The target was a methyltransferase family protein from Umboniibacter.

Target sequence: MERLLIKAKHSQIRSVSSEKHHEEWLPFLQGRSGSFLDIGAASGRDAHWFASRGWQVTAVEDNLQWQRLYDGDAEVEWIHDKLPNLLSLISKPQYDAILVSNQWPRLNRIEQQQALLRLFGLMKSDGLLVVTWSEGGDYKNDFPVDYLPLRNALIVEGPDAIDPTATMYTAIFGANQSL

Starting minibinder: GPPPKLTVTVKKKKNLLISVFKLDGEKKKRVTLVIGYPPGTPPPKLEIKSVKIEPVSPEEPNKLKVILRYLVNGKPKVQIFIVRIESDRSIVVN

Folding the sequences together gives this model.
């Protein structure tokens, strides 16, 4: 049962390219490379996409069955860990970009703030943090995640490409640093 | 056809200045910009003065300049955003 669910999710993820899925924020990385942290990497679609483009990718997943589905030919460092604490990561500014995929609804409001503080501490001063998630059905929340960012935030919302009845959110921290 | 009309709504909440960018008639696509100032005791006093929207040039009707003027503890601040409206009516804020 669990293996079949993971395989089904793997197929859904790969039905949309990383470039299409992340089109709202990829332009903010134009001309950059460096260290990339992929939290909620699942089977590694995005991790492979970035590694193939010269990024040094660390992929984080709390279910090792996802790592076993990684079939990319680019080198990716895999870490068994989870939000909000990321206990296995060294507490220093080291990542040029951090992506958190589909983890946000699993966290309560306090855990979301703890995760942001942790992630900002792992992020270089000129780094980019991107948090993506989807929520089903129609809802009228102008600010669907109530958090107090320590940096500017740009939040883009629109229909989910896989399930258009759901709303996909992309929260981008570090896109405008000229305050 | 006529150029798409952008609505920019700016509000304050505690130490946050919140700007919502939305095309008229669009129900699901929007962009929210949050500018956070360090919290304190007392919290920073934010006062919104004006929002101006103008084309970057007549030749680029889908590229708009948004000029936000406000005060932080009585001191003037100006933020300028370039907003590009895509063919699928999504909004890119730079």
């Amino acid at each position: 049962m669990e293996r079949l669910l993971i395989k089904a999710k793997h197929s859904q993820i790969r039905s949309v390219s990383s470039e299409k899925h992340h089109e709202e924020w990829l332009p903010f990385l134009q001309g950059r490379s460096g260290s990339f942290l992929d939290i909620g990497a699942a089977s590694g679609r995005d991790a492979h996409w970035f590694a193939s483009r010269g990024w040094q990718v660390t992929a984080v997943e709390d279910n090792l069955q996802w790592q076993r589905l990684y079939d990319g030919d680019a080198e990716v460092e895999w870490i068994h860990d989870k939000l909000p604490n990321l206990l296995s990561l060294i507490s220093k500014p080291q990542y040029d970009a951090i992506l958190v995929s589909n983890q946000w609804p699993r966290l309560n409001r306090i855990e979301q703030q703890q995760a942001l503080l942790r992630l900002f501490g792992l992020m270089k001063s000129d780094g980019l943090l991107v948090v993506t998630w989807s929520e089903g059905g129609d809802y009228k929340n102008d600010f669907p995640v109530d958090y107090l960012p320590l940096r500017n935030a740009l939040i883009v919302e629109g229909p989910d490409a896989i399930d258009p009845t759901a709303t996909m959110y992309t929260a981008i921290f570090g896109a405008n640093q000229s305050l | 056809g006529p150029p798409p009309k952008l609505t920019v709504t700016v509000k304050k909440k505690k130490n946050l200045l919140i700007s919502v960018f939305k095309l008229d008639g669009e129900k699901k696509k929007r962009v929210t910009l949050v500018i956070g100032y360090p919290p304190g005791t007392p919290p920073p006093k934010l006062e919104i003065k004006s929002v101006k929207i103008e084309p970057v040039s007549p030749e680029e009707p889908n590229k708009l300049k948004v000029i936000l003027r406000y005060l932080v503890n009585g001191k003037p601040k100006v933020q300028i955003f370039i907003v590009r409206i895509e063919s699928d009516r999504s909004i890119v804020v730079n």

Every binding outcome here rested on the scoring of interfaces in predicted structures, so neither structures nor outcomes were measured.

## Variant 1

With V20T+V72A+F81Y, predicted binding was far weaker than for the starting design, our first reference. None of these binder strand residues had steadily touched the target, and the variant could not be placed on it reliably. Lost contacts didn't explain this, though trading hydrophobic side chains for smaller or more polar ones may have unsettled the binder's fold.

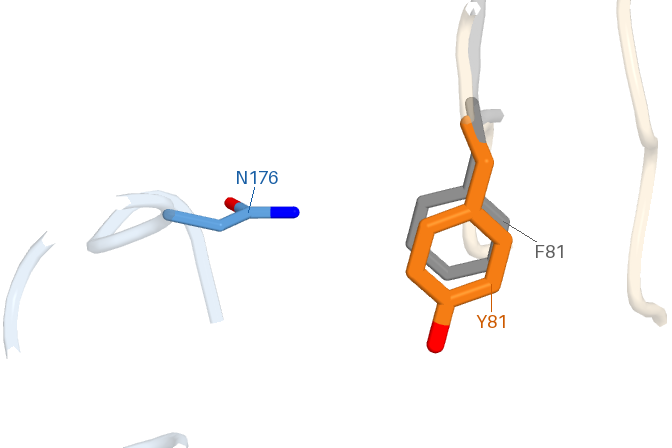
F81Y is overlaid on the earlier pose near target Asn176, with the old side chain gray, the new one orange and target residues blue. Here and below, any dashes link polar atoms that lie close in one sampled model; the discussion ignores those that don't recur across predictions.

## Variant 2

K13R+V34P+F81L ranked far worse, with no dependable pose. In the reference, binder Lys13 formed a salt bridge with target Asp146, and binder Val34 hydrogen-bonded backbone to backbone with target Ala153. Proline lacks an amide hydrogen and fits strands poorly, so V34P was a natural suspect, although it was never tested alone.

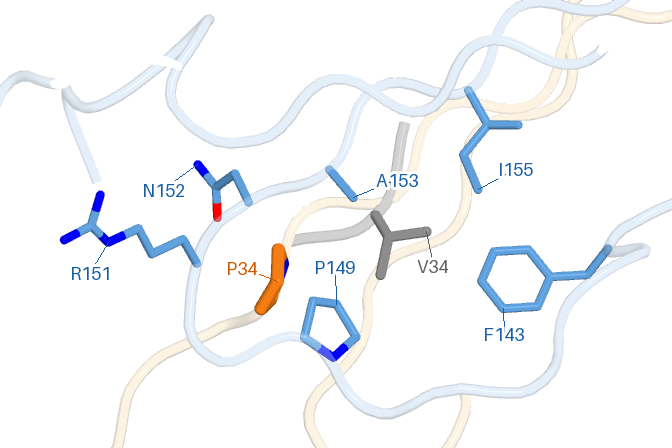
V34P is superimposed on the earlier pose beside target Asn152, Ala153 and Ile155.

## Variant 3

Predicted affinity fell sharply with K29E+R30I+F81M. Binder Lys29 had rested against target Pro159, while binder Arg30 held target Glu157 through backbone pairing and a salt bridge. The variant had no convincing placement. Removing positive charge and adding a carboxylate near that glutamate plausibly contributed.

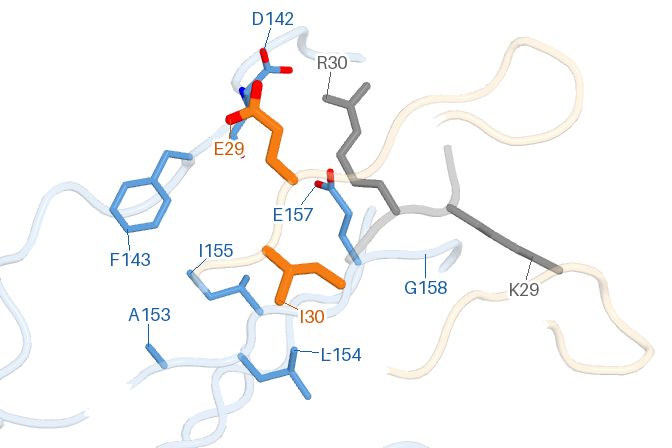
R30I+K29E is laid over the earlier pose near target Ile155, Glu157 and Gly158.

## Variant 4

K28N+K29R+Y70M underperformed in silico. Binder Lys28 and Lys29 had both leaned on target Pro159. Now Asn28 had no lasting contact, Arg29 only grazed the target from Glu157 to Pro159, and position 70 stayed out of the interface. The pose shifted, bringing binder Leu33 and Gln79 against target Leu179, which apparently did not compensate.

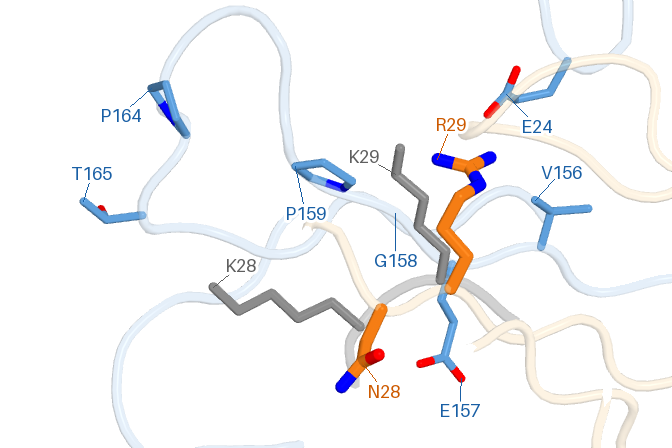
K28N+K29R appears with target Glu157, Gly158 and Pro159.

## Variant 5

The modelled interaction got stronger with I80P+I82V, which became the reference. Neither position, both in the binder's sixth strand, made steady contact before or after, so the contacts offered no explanation. An indirect effect on the binder's shape was possible.

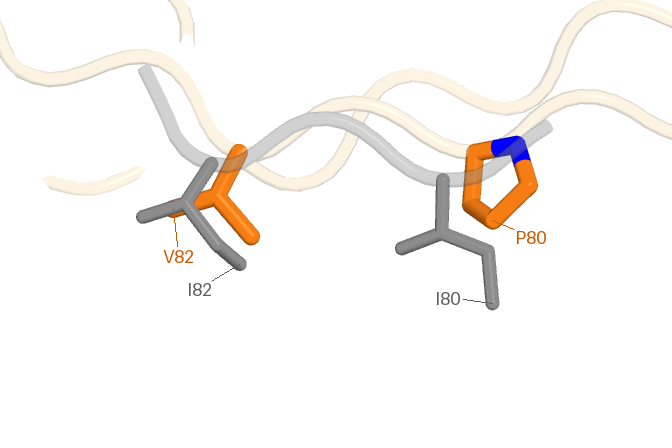
I80P+I82V is shown with no target residue near enough to draw.

## Variant 6

For K14E+K28A, predicted binding was much weaker, and no reliable pose emerged. Binder Lys28 had lain against target Pro159 and hydrogen-bonded to the backbone of target Pro164 and Thr165, which an alanine side chain cannot do. That loss may have mattered here, but so might the charge reversal at binder loop position 14, despite its lack of steady contact.

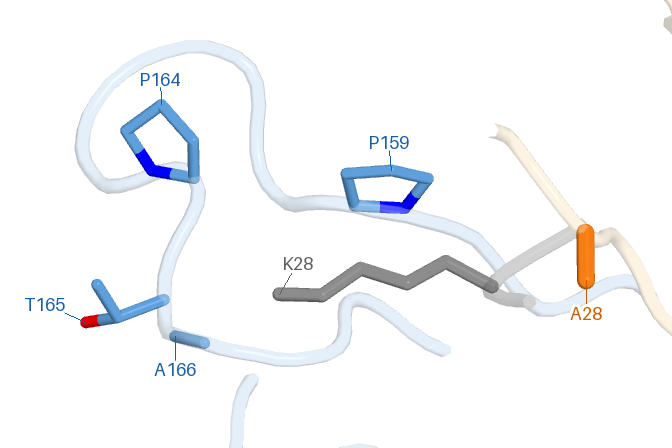
K28A is seen beside target Pro159, Pro164 and Thr165.

## Variant 7

L16F+L33M underperformed by a wide margin in silico. In the binder's second strand, Leu16 had sat against target Asp146, whereas Phe16 merely brushed target Val145 and Pro149. Binder Met33 kept leucine's contact with target Leu154 and also reached Leu179. With further contacts gained elsewhere, the size of the drop was hard to explain.

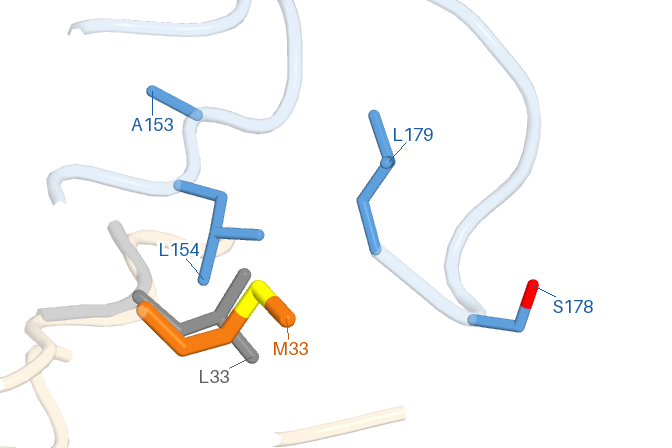
L33M is drawn with target Leu154 and Leu179.

## Variant 8

Predicted affinity rose with the single replacement G36P, which was carried forward. The backbone of this binder loop glycine had hydrogen-bonded to target Asn152. Proline instead nestled against target Leu150, Arg151 and Asn152.

The pose also moved. Binder Lys29 and Arg84 gained salt bridges to target Glu24 and Glu23, respectively, while binder Lys13 let go of target Asp146, and binder Lys28 of target Pro159 and Pro164. The benefit may have come from this repositioning as much as from the ring's own packing.

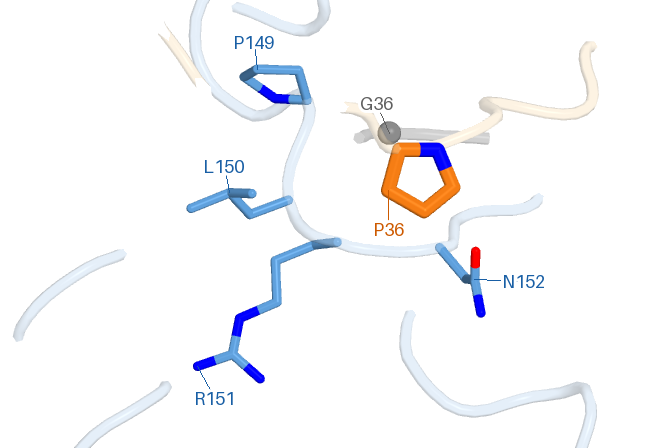
G36P is shown alongside target Leu150, Arg151 and Asn152.

## Variant 9

D24N+P36F+P58K outperformed the reference in silico and took its place. Binder Phe36 covered the same target residues as proline and restored the backbone hydrogen bond to target Asn152. Elsewhere, binder Gln79 met target Leu154, and binder Glu86 formed a salt bridge with target Lys20. Binder loop positions 24 and 58 stayed off the interface, so regaining a backbone amide hydrogen at 36 was an attractive explanation, but no variant isolated it.

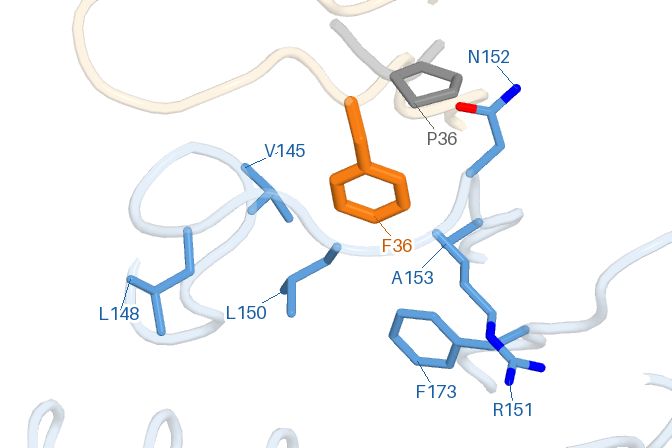
P36F appears among target Leu150, Arg151, Asn152 and Phe173.

## Variant 10

R84K+E86R left predicted affinity about the same and was not kept. Binder Lys84 preserved arginine's salt bridge with target Glu23. Binder Glu86 had paired with target Lys20 while lying near the like-charged Glu23, and Arg86 paired with Glu23 instead. Exchanging partners on this mixed-charge patch seemed an even trade.

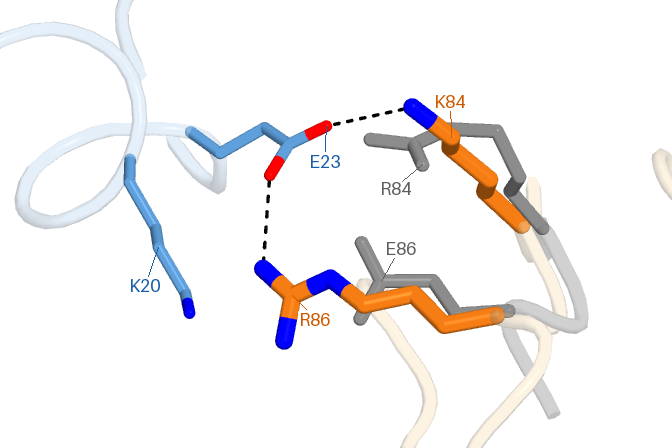
E86R+R84K is pictured with target Lys20 and Glu23.

## Variant 11

F36N+F81Q ranked about level with the reference, which stayed. Binder Asn36 retained the backbone bond to target Asn152, and its side chain hydrogen-bonded to the backbone of target Pro149 and Leu150. At target Leu154, binder Gln81 made only glancing contact where Phe81 had packed, and binder Val31 moved in as Gln79 withdrew. Neither aromatic ring appeared essential.

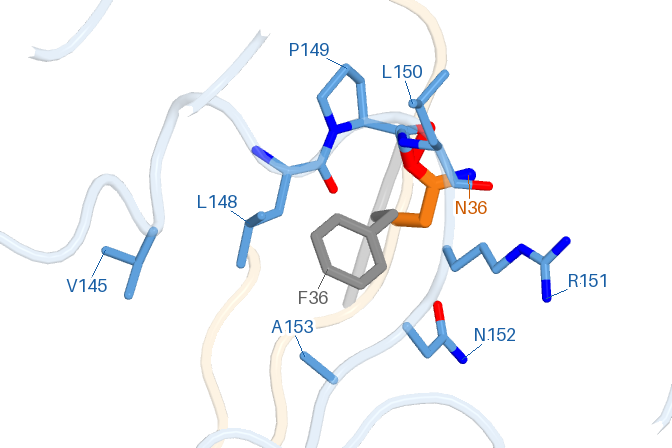
F36N is shown next to target Pro149, Leu150 and Asn152.

## Variant 12

With V31Y+V34W+P80W, the modelled interaction got much weaker. Binder Val34 had fitted against target Val145, Ala153 and Ile155, whereas Trp34 kept its backbone bond but packed only against Ile155. Binder Tyr31 added contacts with target Glu24 and Phe28, and binder Trp80 with target Asn176 and Gln177.

However, the pose shifted, breaking the backbone pairing of binder Arg30 with target Glu157 and the salt bridge of binder Glu86 with target Lys20. Together, the bulky rings may have levered the binder's third strand out of position.

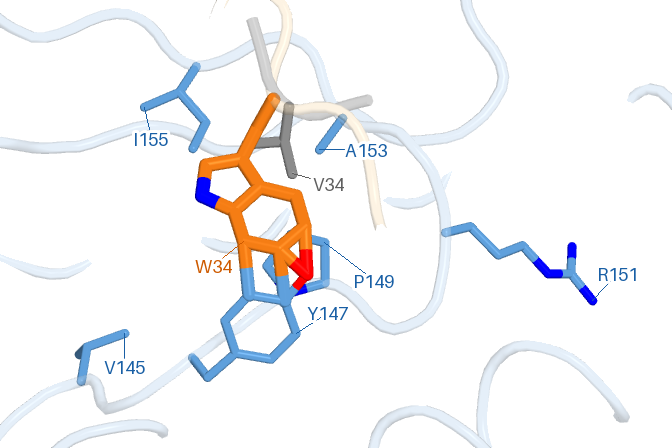
V34W is drawn near target Val145, Ala153 and Ile155.

## Variant 13

Predicted binding was essentially unchanged by R30K, and the reference stood. Like arginine, binder Lys30 engaged target Glu157 through backbone pairing, packing and a salt bridge, suggesting that either long, positive side chain would serve.

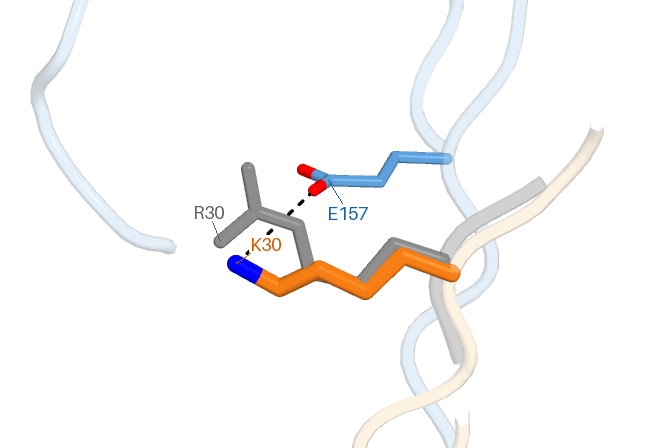
R30K appears beside target Glu157.

## Variant 14

V92Y alone made predicted affinity fall steeply. In the binder's seventh strand, Val92 had tucked against target Glu23 and Glu24. Tyrosine hydrogen-bonded to target Lys20 and Glu23, but binder Glu86 lost its salt bridge to that lysine, and binder Asn94 its bond to that glutamate's backbone. The larger ring probably disrupted more than its new bonds repaid.

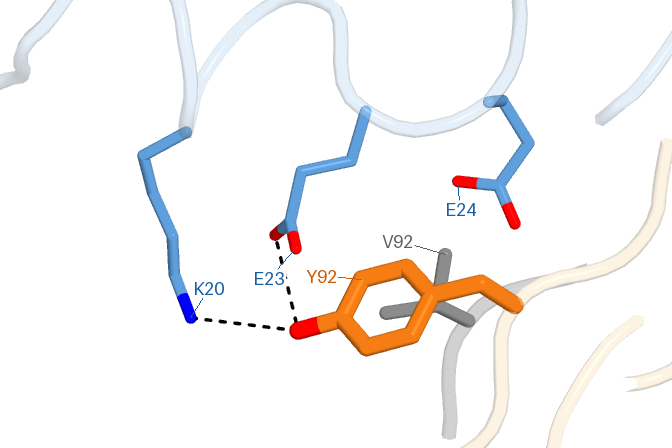
V92Y is pictured with target Lys20, Glu23 and Glu24.

## Variant 15

T7S performed much like the reference in silico and was not adopted. Neither threonine nor serine at this spot in the binder's first strand had a lasting target contact, consistent with a mild change outside the interface.

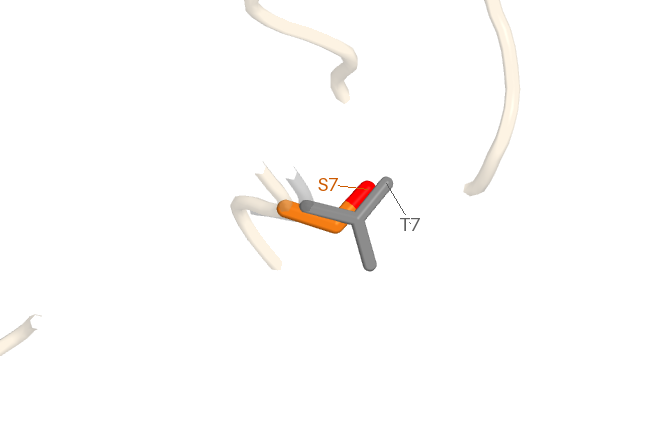
T7S is shown with no target residue within drawing distance.

## Variant 16

The ranking hardly moved for F36G+V82I+E86Y, so the reference was retained. Binder Gly36 gave up phenylalanine's packing but kept the backbone bond to target Asn152 and added backbone pairing with target Arg151. Nearby, binder Pro38 and Pro39 settled against target Leu150 and Tyr147. These gains may have offset the lost packing and the salt bridge to target Lys20 that binder Tyr86 could not make. Binder position 82 remained out of contact.

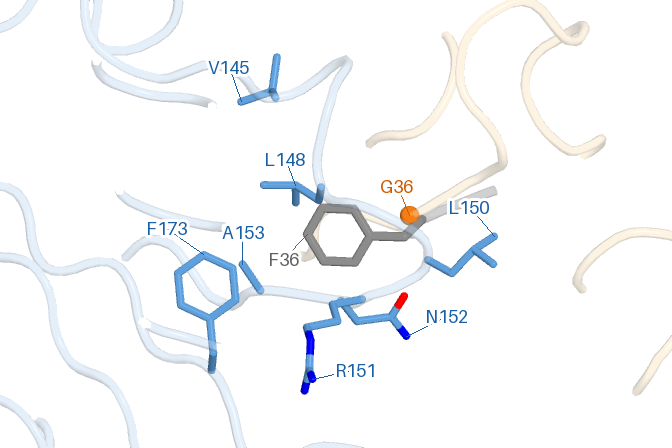
F36G is seen with target Leu150, Arg151 and Asn152.

## What the predictions favored

The best design was variant 9, which carried D24N+G36F+P58K+I80P+I82V relative to the start. Its predicted binding was far stronger than the starting design's, and its interface was modelled with confidence.

Final sequence: GPPPKLTVTVKKKKNLLISVFKLNGEKKKRVTLVIFYPPGTPPPKLEIKSVKIEPVSKEEPNKLKVILRYLVNGKPKVQPFVVRIESDRSIVVN

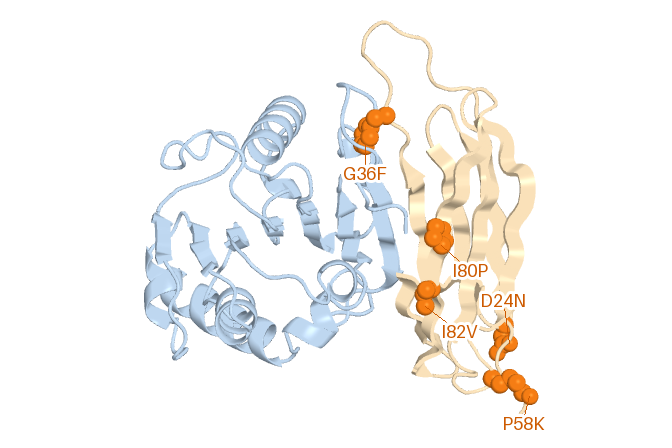
The whole final complex shows the target in pale blue and the binder in pale orange, with side chains that differ from the start as orange spheres.

The predictions favored a binder whose third strand paired its backbone with the target's, joining binder positions 30, 32 and 34 to target Glu157, Ile155 and Ala153. Arginine or lysine suited position 30, while the aliphatic binder residues Val31, Leu33 and Val34 covered target Val156, Leu154 and Ile155. Binder position 36 accepted phenylalanine or, alongside other replacements, asparagine or glycine, all with a backbone bond to target Asn152.

At the neighboring charged patch, the favored binder offered positive side chains at 29 and 84 to target Glu24 and Glu23. A compact binder Val92 lay against those glutamates, and binder Asn94 bonded to their backbone. Binder position 86 was more permissive.

The clearest thing to avoid was tyrosine at binder position 92. Combined replacements also cautioned against proline or bulky aromatics in the pairing strand, against stripping its positive charges, and against assuming that residues outside the interface were free to change.